# Side-chain replacements in a nanobody against a Rad21/Rec8-like C-terminal domain

The target was the Rad21/Rec8-like protein C-terminal eukaryotic domain-containing protein from Percomorphaceae.

Target sequence: MLHSHLLDIRTSHVTSFSLQTLCEGNTRSQAAATFFCLLVLKKQQALQLHQSAPYQDVRASPGPTFYHQQSAS

Starting nanobody, numbered sequentially: QVQLQESGGGLVQAGDSLRLSCAASGRSISTLAMGWFRQAPGKEREFVAASADGPIYADSVKGRFTISRNNAKNTVYLQMNSLKPEDTAVYYCVAAPRNDDGYYLVGENSHYWGQGTQVTVSS

Here is the predicted structure of the unmutated complex.
Amino acid sequence: MLHSHLLDIRTSHVTSFSLQTLCEGNTRSQAAATFFCLLVLKKQQALQLHQSAPYQDVRASPGPTFYHQQSAS
Amino acid sequence: QVQLQESGGGLVQAGDSLRLSCAASGRSISTLAMGWFRQAPGKEREFVAASADGPIYADSVKGRFTISRNNAKNTVYLQMNSLKPEDTAVYYCVAAPRNDDGYYLVGENSHYWGQGTQVTVSS
């Protein structure tokens, strides 16, 4: 779940996560939904998204507002 | 380069149905993952539905909303049945290109959002 990966960054030494790993075992439609949610978080500047080459794995890491918007709720 | 134009929003009563449309131009929707998000006043934009190889829905709308496509009109639809006041929001269409293997681009201008259409459900 996307929420648990965000908590891992906040509370541990993990500095980023992989879309491919997050969506492991999911359908392509589930992966699309997750990808769109990452785009929303990127638009809000809560996450940065990185891709080493076109159509390769997408990595997400904290953006400028990550710790402003991710309080306990 | 893709442009998305939503339509079909409006003011309805609880229990009514509405059909939202998202007309795409610039690229065939057959090469795109398509989705719908919504944003209620004072809340964050939340996932509603997506279509890639098949549909997927948020739990709050499952069984009431249906996402579908008409490739000939290059248009994606959201059929919303049994509307509730908590469905009141601006609904946004989203599109992202994917390759034949189902992978995405994250580069500048690789994903597209519509301007949104207001849906208001009175009790």

All structures and outcomes were obtained by computation, and none was measured experimentally.

## 1. Tyr104Phe

The binder's Tyr104, in CDR3, lay against target Ala32 and Phe35, and its backbone was hydrogen-bonded to Gln51. Checked in silico, the replacement looked like an upgrade, and the variant became the reference, the best design so far and the basis for further changes. Phe104 kept these contacts and added target Ala31. A ring without a hydroxyl probably suited this nonpolar helical surface better.

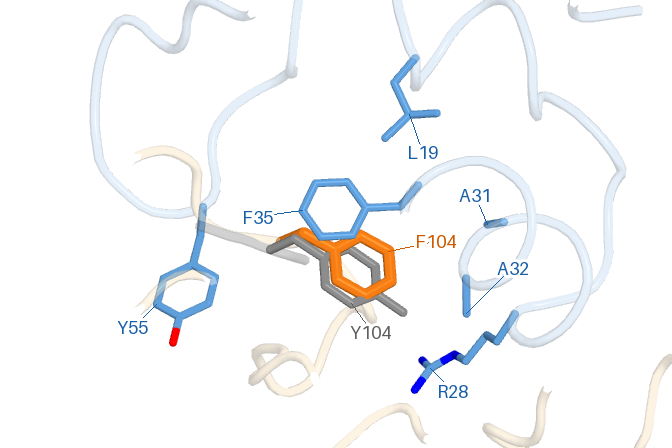
Tyr104Phe beside target Ala31, Ala32 and Phe35, with the old side chain gray, the new one orange and target residues blue. In every panel, a dashed line is a polar contact in that particular model; the text goes by what most predictions agree on, which may be fewer bonds.

## 2. Ile56Phe + His111Tyr

Ile56, in CDR2, touched target Ser29 and Gln30, while His111, in CDR3, touched target Leu39. The variant's computed affinity was on par with that of the reference, which was retained. Phe56 additionally reached target Ala33, and Tyr111 stayed against Leu39. However, the binder's Ala52 and Asp53 lost interactions with target Ser29, which may have offset the added packing.

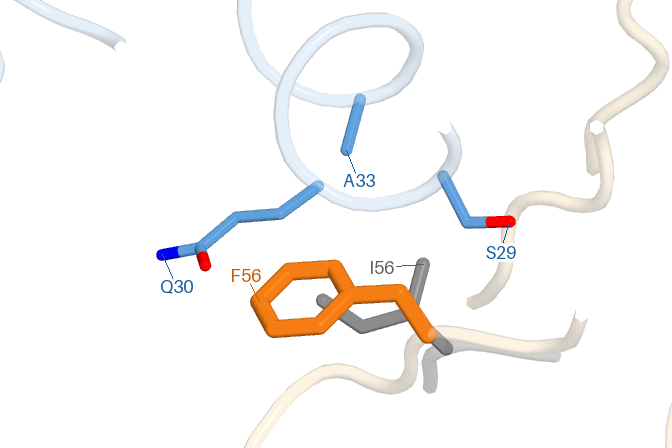
Ile56Phe with target Ser29, Gln30 and Ala33.

## 3. His111Tyr

The replacement of His111, the binder residue against target Leu39, was next made alone. It was predicted to make binding much weaker and was set aside. No reliable arrangement of the complex emerged, so contacts could not explain the result. Its tolerance alongside Ile56Phe suggested that the effect depended on the rest of the binder.

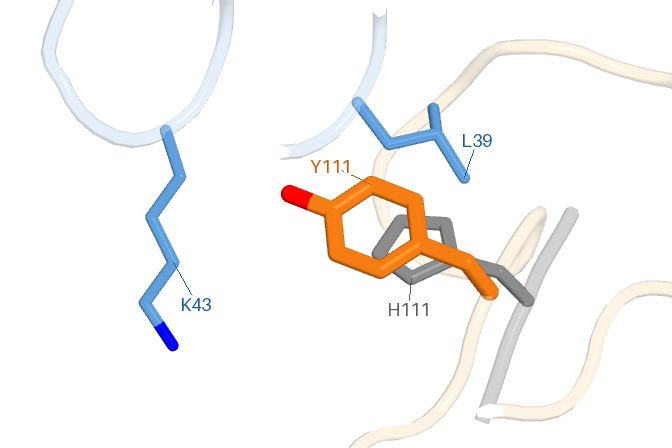
His111Tyr with target Leu39 and Lys43.

## 4. Pro97Gly + Asp101Leu + Tyr103Gly + Phe104Arg

Within CDR3, Pro97 grazed target Tyr55, Asp101 grazed Arg28, Tyr103 rested on Tyr55, and Phe104 covered Ala31, Ala32 and Phe35. Relative to the reference, these replacements sharply lowered predicted affinity and were discarded. The binder could not be placed with confidence. The glycines may have loosened the loop, and arginine brought charge to a nonpolar patch, but neither effect was isolated.

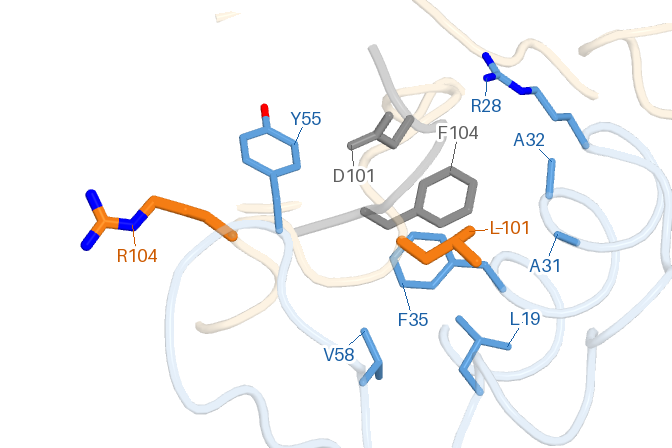
Phe104Arg and Asp101Leu, superimposed on the earlier design's pose, with target Arg28, Ala31, Ala32 and Phe35.

## 5. Asn99Asp

Asn99, in CDR3, lay against the target's Tyr55. The modelled association was far weaker in this variant than in the reference, so asparagine was kept. The bound geometry remained uncertain. Since the two side chains are nearly the same size, the likely difficulty was a negative charge beside the aromatic ring and the binder's own Asp100 and Asp101.

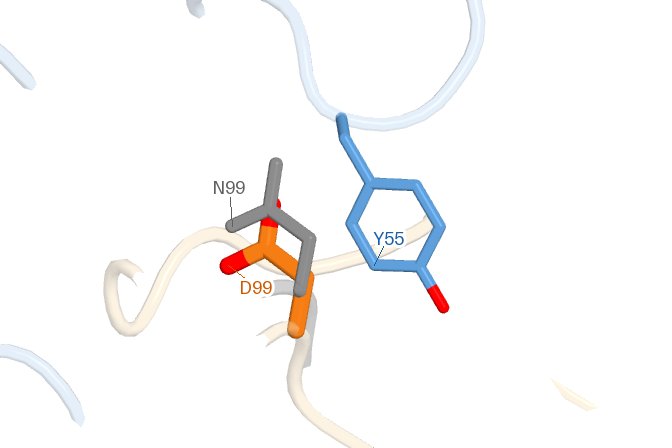
Asn99Asp with target Tyr55.

## 6. Ser28Thr + Ala52His + Arg98Ile + Leu105Asn

Ser28, in CDR1, had no persistent target contact. Ala52, in CDR2, touched target Arg28 and Ser29, with a backbone hydrogen bond to the latter. In CDR3, Arg98 stood near the like-charged target Arg28, and Leu105 lay against Pro54 and Tyr55.

The calculations indicated that these replacements favored complex formation, and all were carried into a new reference. Ile98 now rested on target Arg28, while Asn105 kept the leucine's contacts and added hydrogen bonding to Tyr55. His52 retained the Arg28 contact and the bond to Ser29, and Thr28 remained uninvolved. The binder's Asn99 also gained a backbone bond to Arg28, and Tyr103 reached target Gln20. Relief of charge repulsion was a plausible contributor, although no replacement could be credited individually.

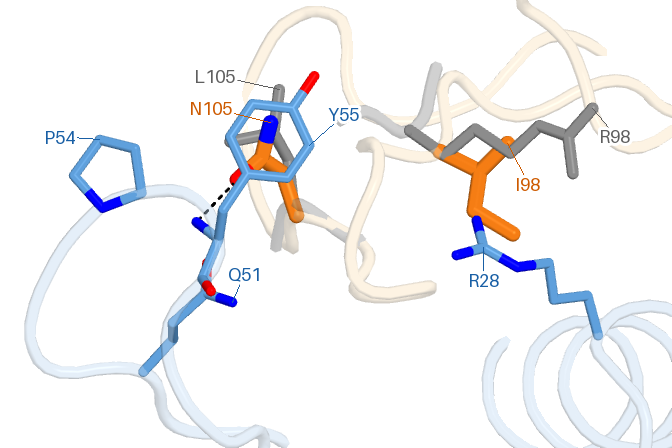
Leu105Asn and Arg98Ile with target Arg28, Pro54 and Tyr55.

## 7. Asp100Pro + Asp101Gln

In CDR3, Asp100 was hydrogen-bonded through its backbone to target Arg28, which Asp101 only brushed. Checked in silico, the pair appeared to make little difference, and the reference stood. Pro100 preserved the backbone bond and Gln101 remained marginal, although binder Asn99 lost its bond to Arg28. Neither acidic side chain therefore seemed essential, despite the nearby positive charge.

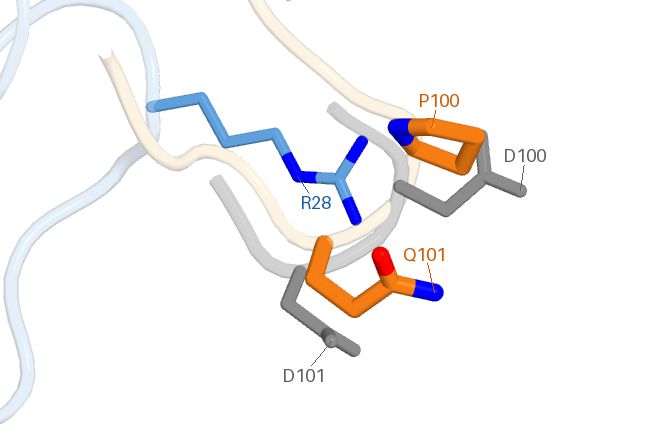
Asp100Pro and Asp101Gln with target Arg28.

## 8. Val94Ser + Asp100Ser

Val94, at the base of CDR3, lay against target Phe36, and Asp100 supplied its backbone bond to target Arg28. Computed affinity declined steeply relative to the reference, and the variant was dropped. No dependable complex was obtained. Because position 100 had accepted proline, suspicion fell mainly on the loss of valine's hydrophobic contact, though Val94Ser was not tested alone.

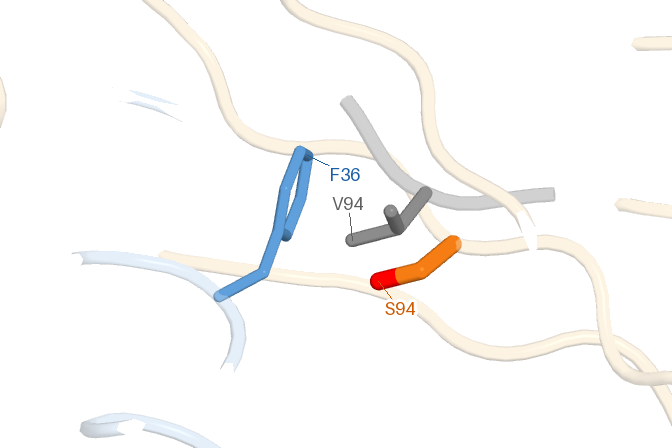
Val94Ser with target Phe36.

## 9. Asp53Tyr

Asp53, in CDR2, touched target Arg28 and was hydrogen-bonded to the backbone of Arg28 and Ser29, as well as to the serine side chain. Tyrosine was predicted to make binding weaker and was not adopted. It still touched Arg28 but lost this hydrogen bonding, and a new bond from binder His52 to Arg28 apparently did not compensate. A short carboxylate probably fitted the exposed polar groups at the start of this helix better than a bulky ring.

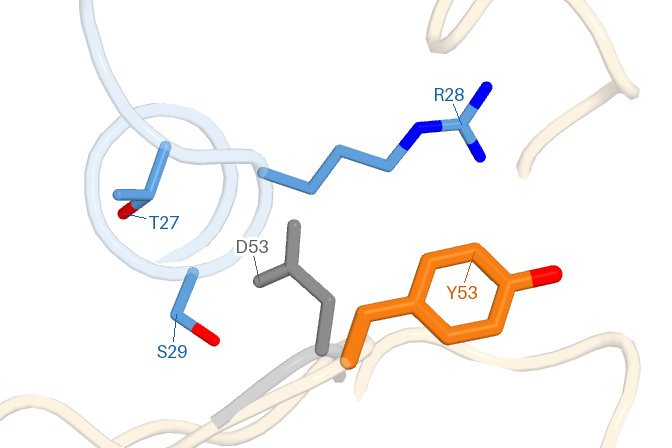
Asp53Tyr with target Thr27, Arg28 and Ser29.

## 10. Ile56Asn + Phe104Tyr + Asn105Leu + Ser110Asn

Ile56 touched target Ser29 and Gln30, Phe104 covered the patch around Ala32, Asn105 was hydrogen-bonded to Tyr55, and Ser110, in CDR3, grazed Phe35. Against the reference, the combination greatly lowered predicted affinity and was rejected.

Asn56 kept its neighbors, but Asn110 made no lasting contact and Leu105 lost the hydrogen bonding. Tyr104 gave up target Ala31 while gaining Leu19 and a bond to the Ala32 backbone. Binder His52 and Asp53 also lost bonds to target Ser29 and Arg28, respectively. The result agreed with the earlier preference for Phe104, but the loss could have had several sources.

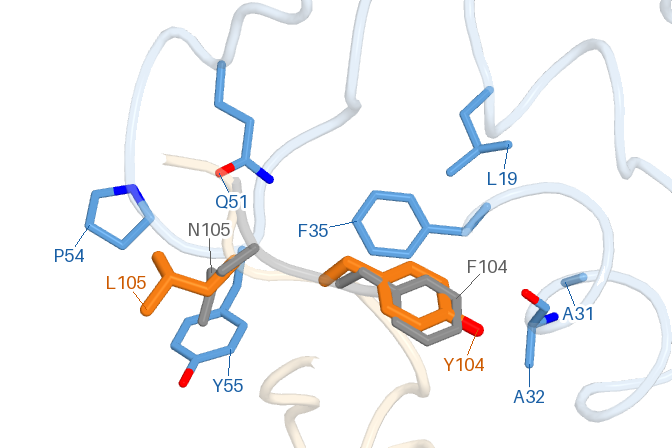
Phe104Tyr and Asn105Leu with target Leu19, Ala31, Ala32, Phe35, Pro54 and Tyr55.

## 11. Asn105Ser

Asn105 lay against target Pro54 and Tyr55 and was hydrogen-bonded to the tyrosine. With serine, the modelled association was about as strong as in the reference, which remained unchanged. Ser105 touched both residues without hydrogen bonding, while binder Val106 gained contact with target Phe35. The asparagine's bonds thus appeared dispensable, at least when another small polar residue took its place.

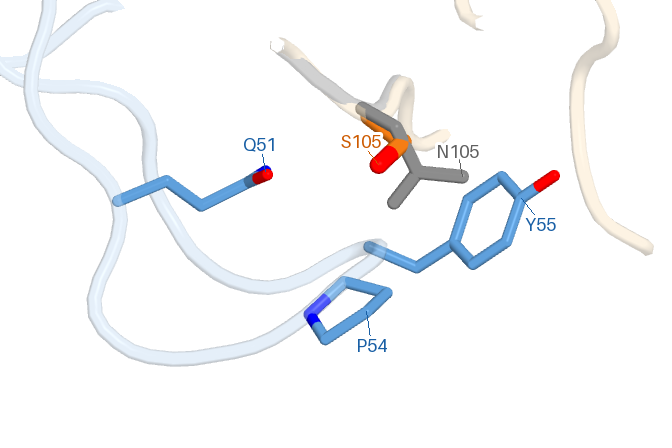
Asn105Ser with target Gln51, Pro54 and Tyr55.

## 12. Tyr103Arg + His111Tyr

The binder's Tyr103 touched target Gln20 and Tyr55, and His111 touched Leu39. According to the calculations, the pair favored complex formation, and this variant became the reference. Arg103 stayed against Tyr55 and formed a hydrogen bond to Gln20. Tyr111 kept Leu39 and bonded to target Lys42, while binder Asn105 lost its bond to the Tyr55 side chain.

Both new residues may have helped by combining packing with a polar tip. However, His111Tyr alone had fared very poorly in an earlier background, so its benefit could not be assumed.

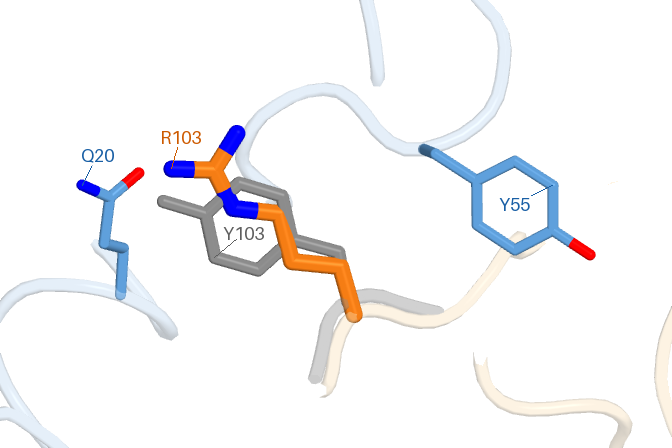
Tyr103Arg with target Gln20 and Tyr55.

## 13. Ala96Leu + Phe104Leu

Ala96, in CDR3, sat against target Phe35 and Phe36, and Phe104 against Ala31, Ala32 and Phe35. Checked in silico, the variant looked like a severe downgrade and was abandoned. The calculation gave no trustworthy binding mode. Both replacements were hydrophobic, so shape was the likelier problem: leucine may have crowded position 96 or failed to match the flat ring at 104.

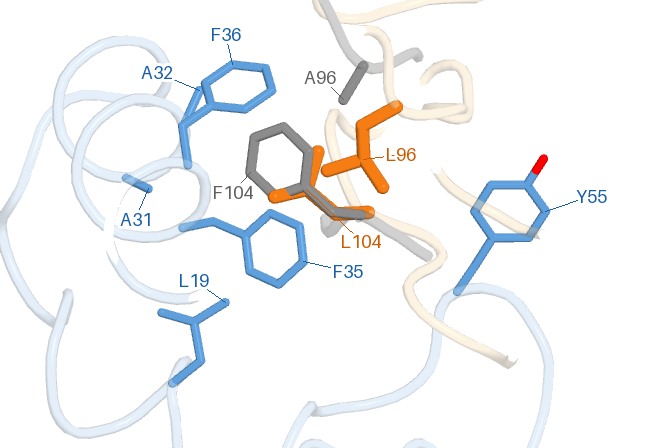
Phe104Leu and Ala96Leu with target Ala31, Ala32, Phe35 and Phe36.

## 14. Asn99Asp + Asn105Leu

Asn99 touched target Tyr55 and made a backbone bond to Arg28, while Asn105 touched Pro54 and Tyr55 and bonded to the latter's backbone. Computed affinity fell far below that of the reference, and neither replacement was kept. Both positions retained their packing but lost their hydrogen bonding. Binder Ile98 also left target Arg28, and Arg103 lost its bond to Gln20. Given its earlier effect alone, Asp99 was the leading suspect.

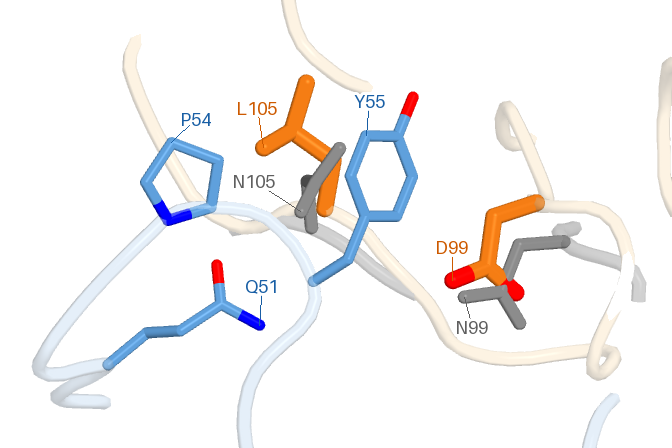
Asn105Leu and Asn99Asp with target Gln51, Pro54 and Tyr55.

## 15. Arg103Thr + Tyr111Trp

Arg103 linked target Gln20 and Tyr55, and Tyr111 linked Leu39 and Lys42. Replacing both was predicted to make binding much weaker, so the reference was retained. The complex could not be modelled convincingly. Threonine was possibly too short to reach Gln20, and tryptophan was bulkier and lacked the hydroxyl available to Lys42.

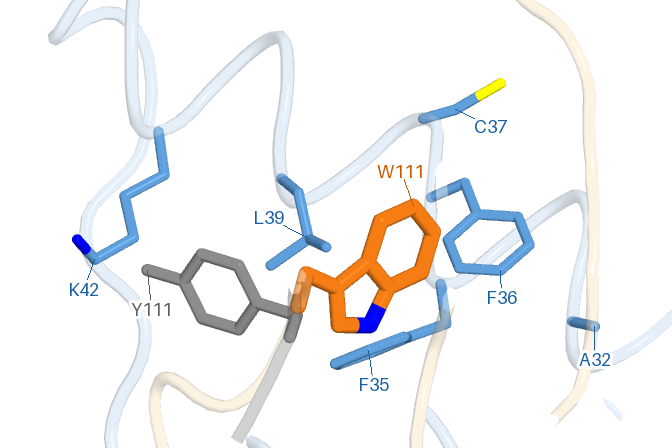
Tyr111Trp, superimposed on the earlier design's pose, with target Phe35, Phe36, Leu39 and Lys42.

## 16. Ala33Leu + Ala96Asn

Ala33, in CDR1, lightly touched target Ala32 and Phe36, and Ala96 sat against Phe35 and Phe36. Compared with the reference, the pair markedly lowered predicted affinity and was not retained. No well-defined complex resulted. Larger side chains may have left too little room for the target's aromatic rings, consistent with the earlier variant containing Leu96.

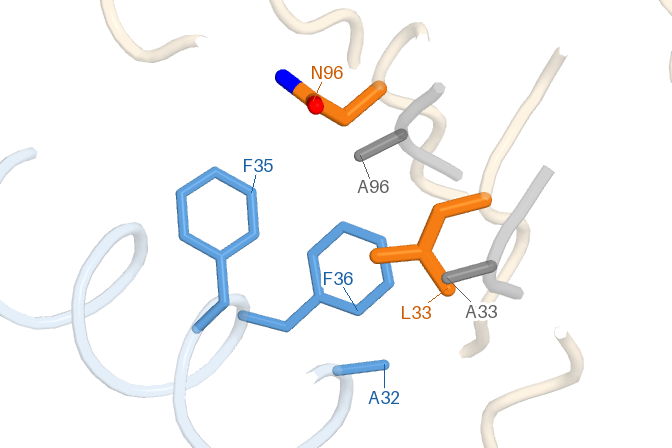
Ala33Leu and Ala96Asn with target Ala32, Phe35 and Phe36.

## The final design and the target's preferences

Variant 12 was the best overall, carrying Ser28Thr + Ala52His + Arg98Ile + Tyr103Arg + Tyr104Phe + Leu105Asn + His111Tyr. Its predicted binding was far better than that of the starting nanobody, although the interface was modelled with only moderate confidence.

Final sequence: QVQLQESGGGLVQAGDSLRLSCAASGRTISTLAMGWFRQAPGKEREFVAASHDGPIYADSVKGRFTISRNNAKNTVYLQMNSLKPEDTAVYYCVAAPINDDGRFNVGENSYYWGQGTQVTVSS

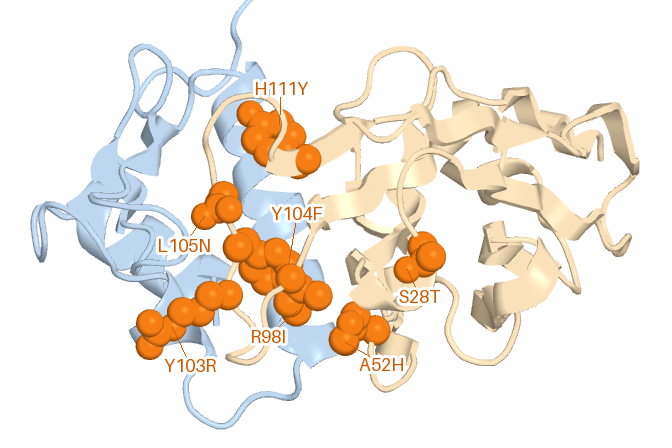
The final complex, with the target pale blue, the binder pale orange and side chains that differ from the start shown as orange spheres.

The predictions favored a closely fitted nonpolar surface over the target helix from Ala31 to Val40. On the binder, this meant phenylalanine at 104, hydrophobic Val94 and small alanines at 33 and 96. Val106 and the framework residues Phe37, Arg45, Phe47 and Trp113 also supplied contacts but were never varied.

Around target Arg28 and Ser29, the predictions favored hydrogen bonding from binder Asp53 and, less certainly, an uncharged residue at 98. Beside target Tyr55, they favored neutral Asn99 and accepted either asparagine or serine at 105. Arg103 and Tyr111, reaching target Gln20 and Lys42, were favored as a pair.

The clearest changes to avoid were aspartate at 99, tyrosine at 53 or 104, and Tyr111 without accompanying replacements. Evidence from combined replacements also argued against enlarging positions 33 and 96, making 94 polar, or removing the ring at 104.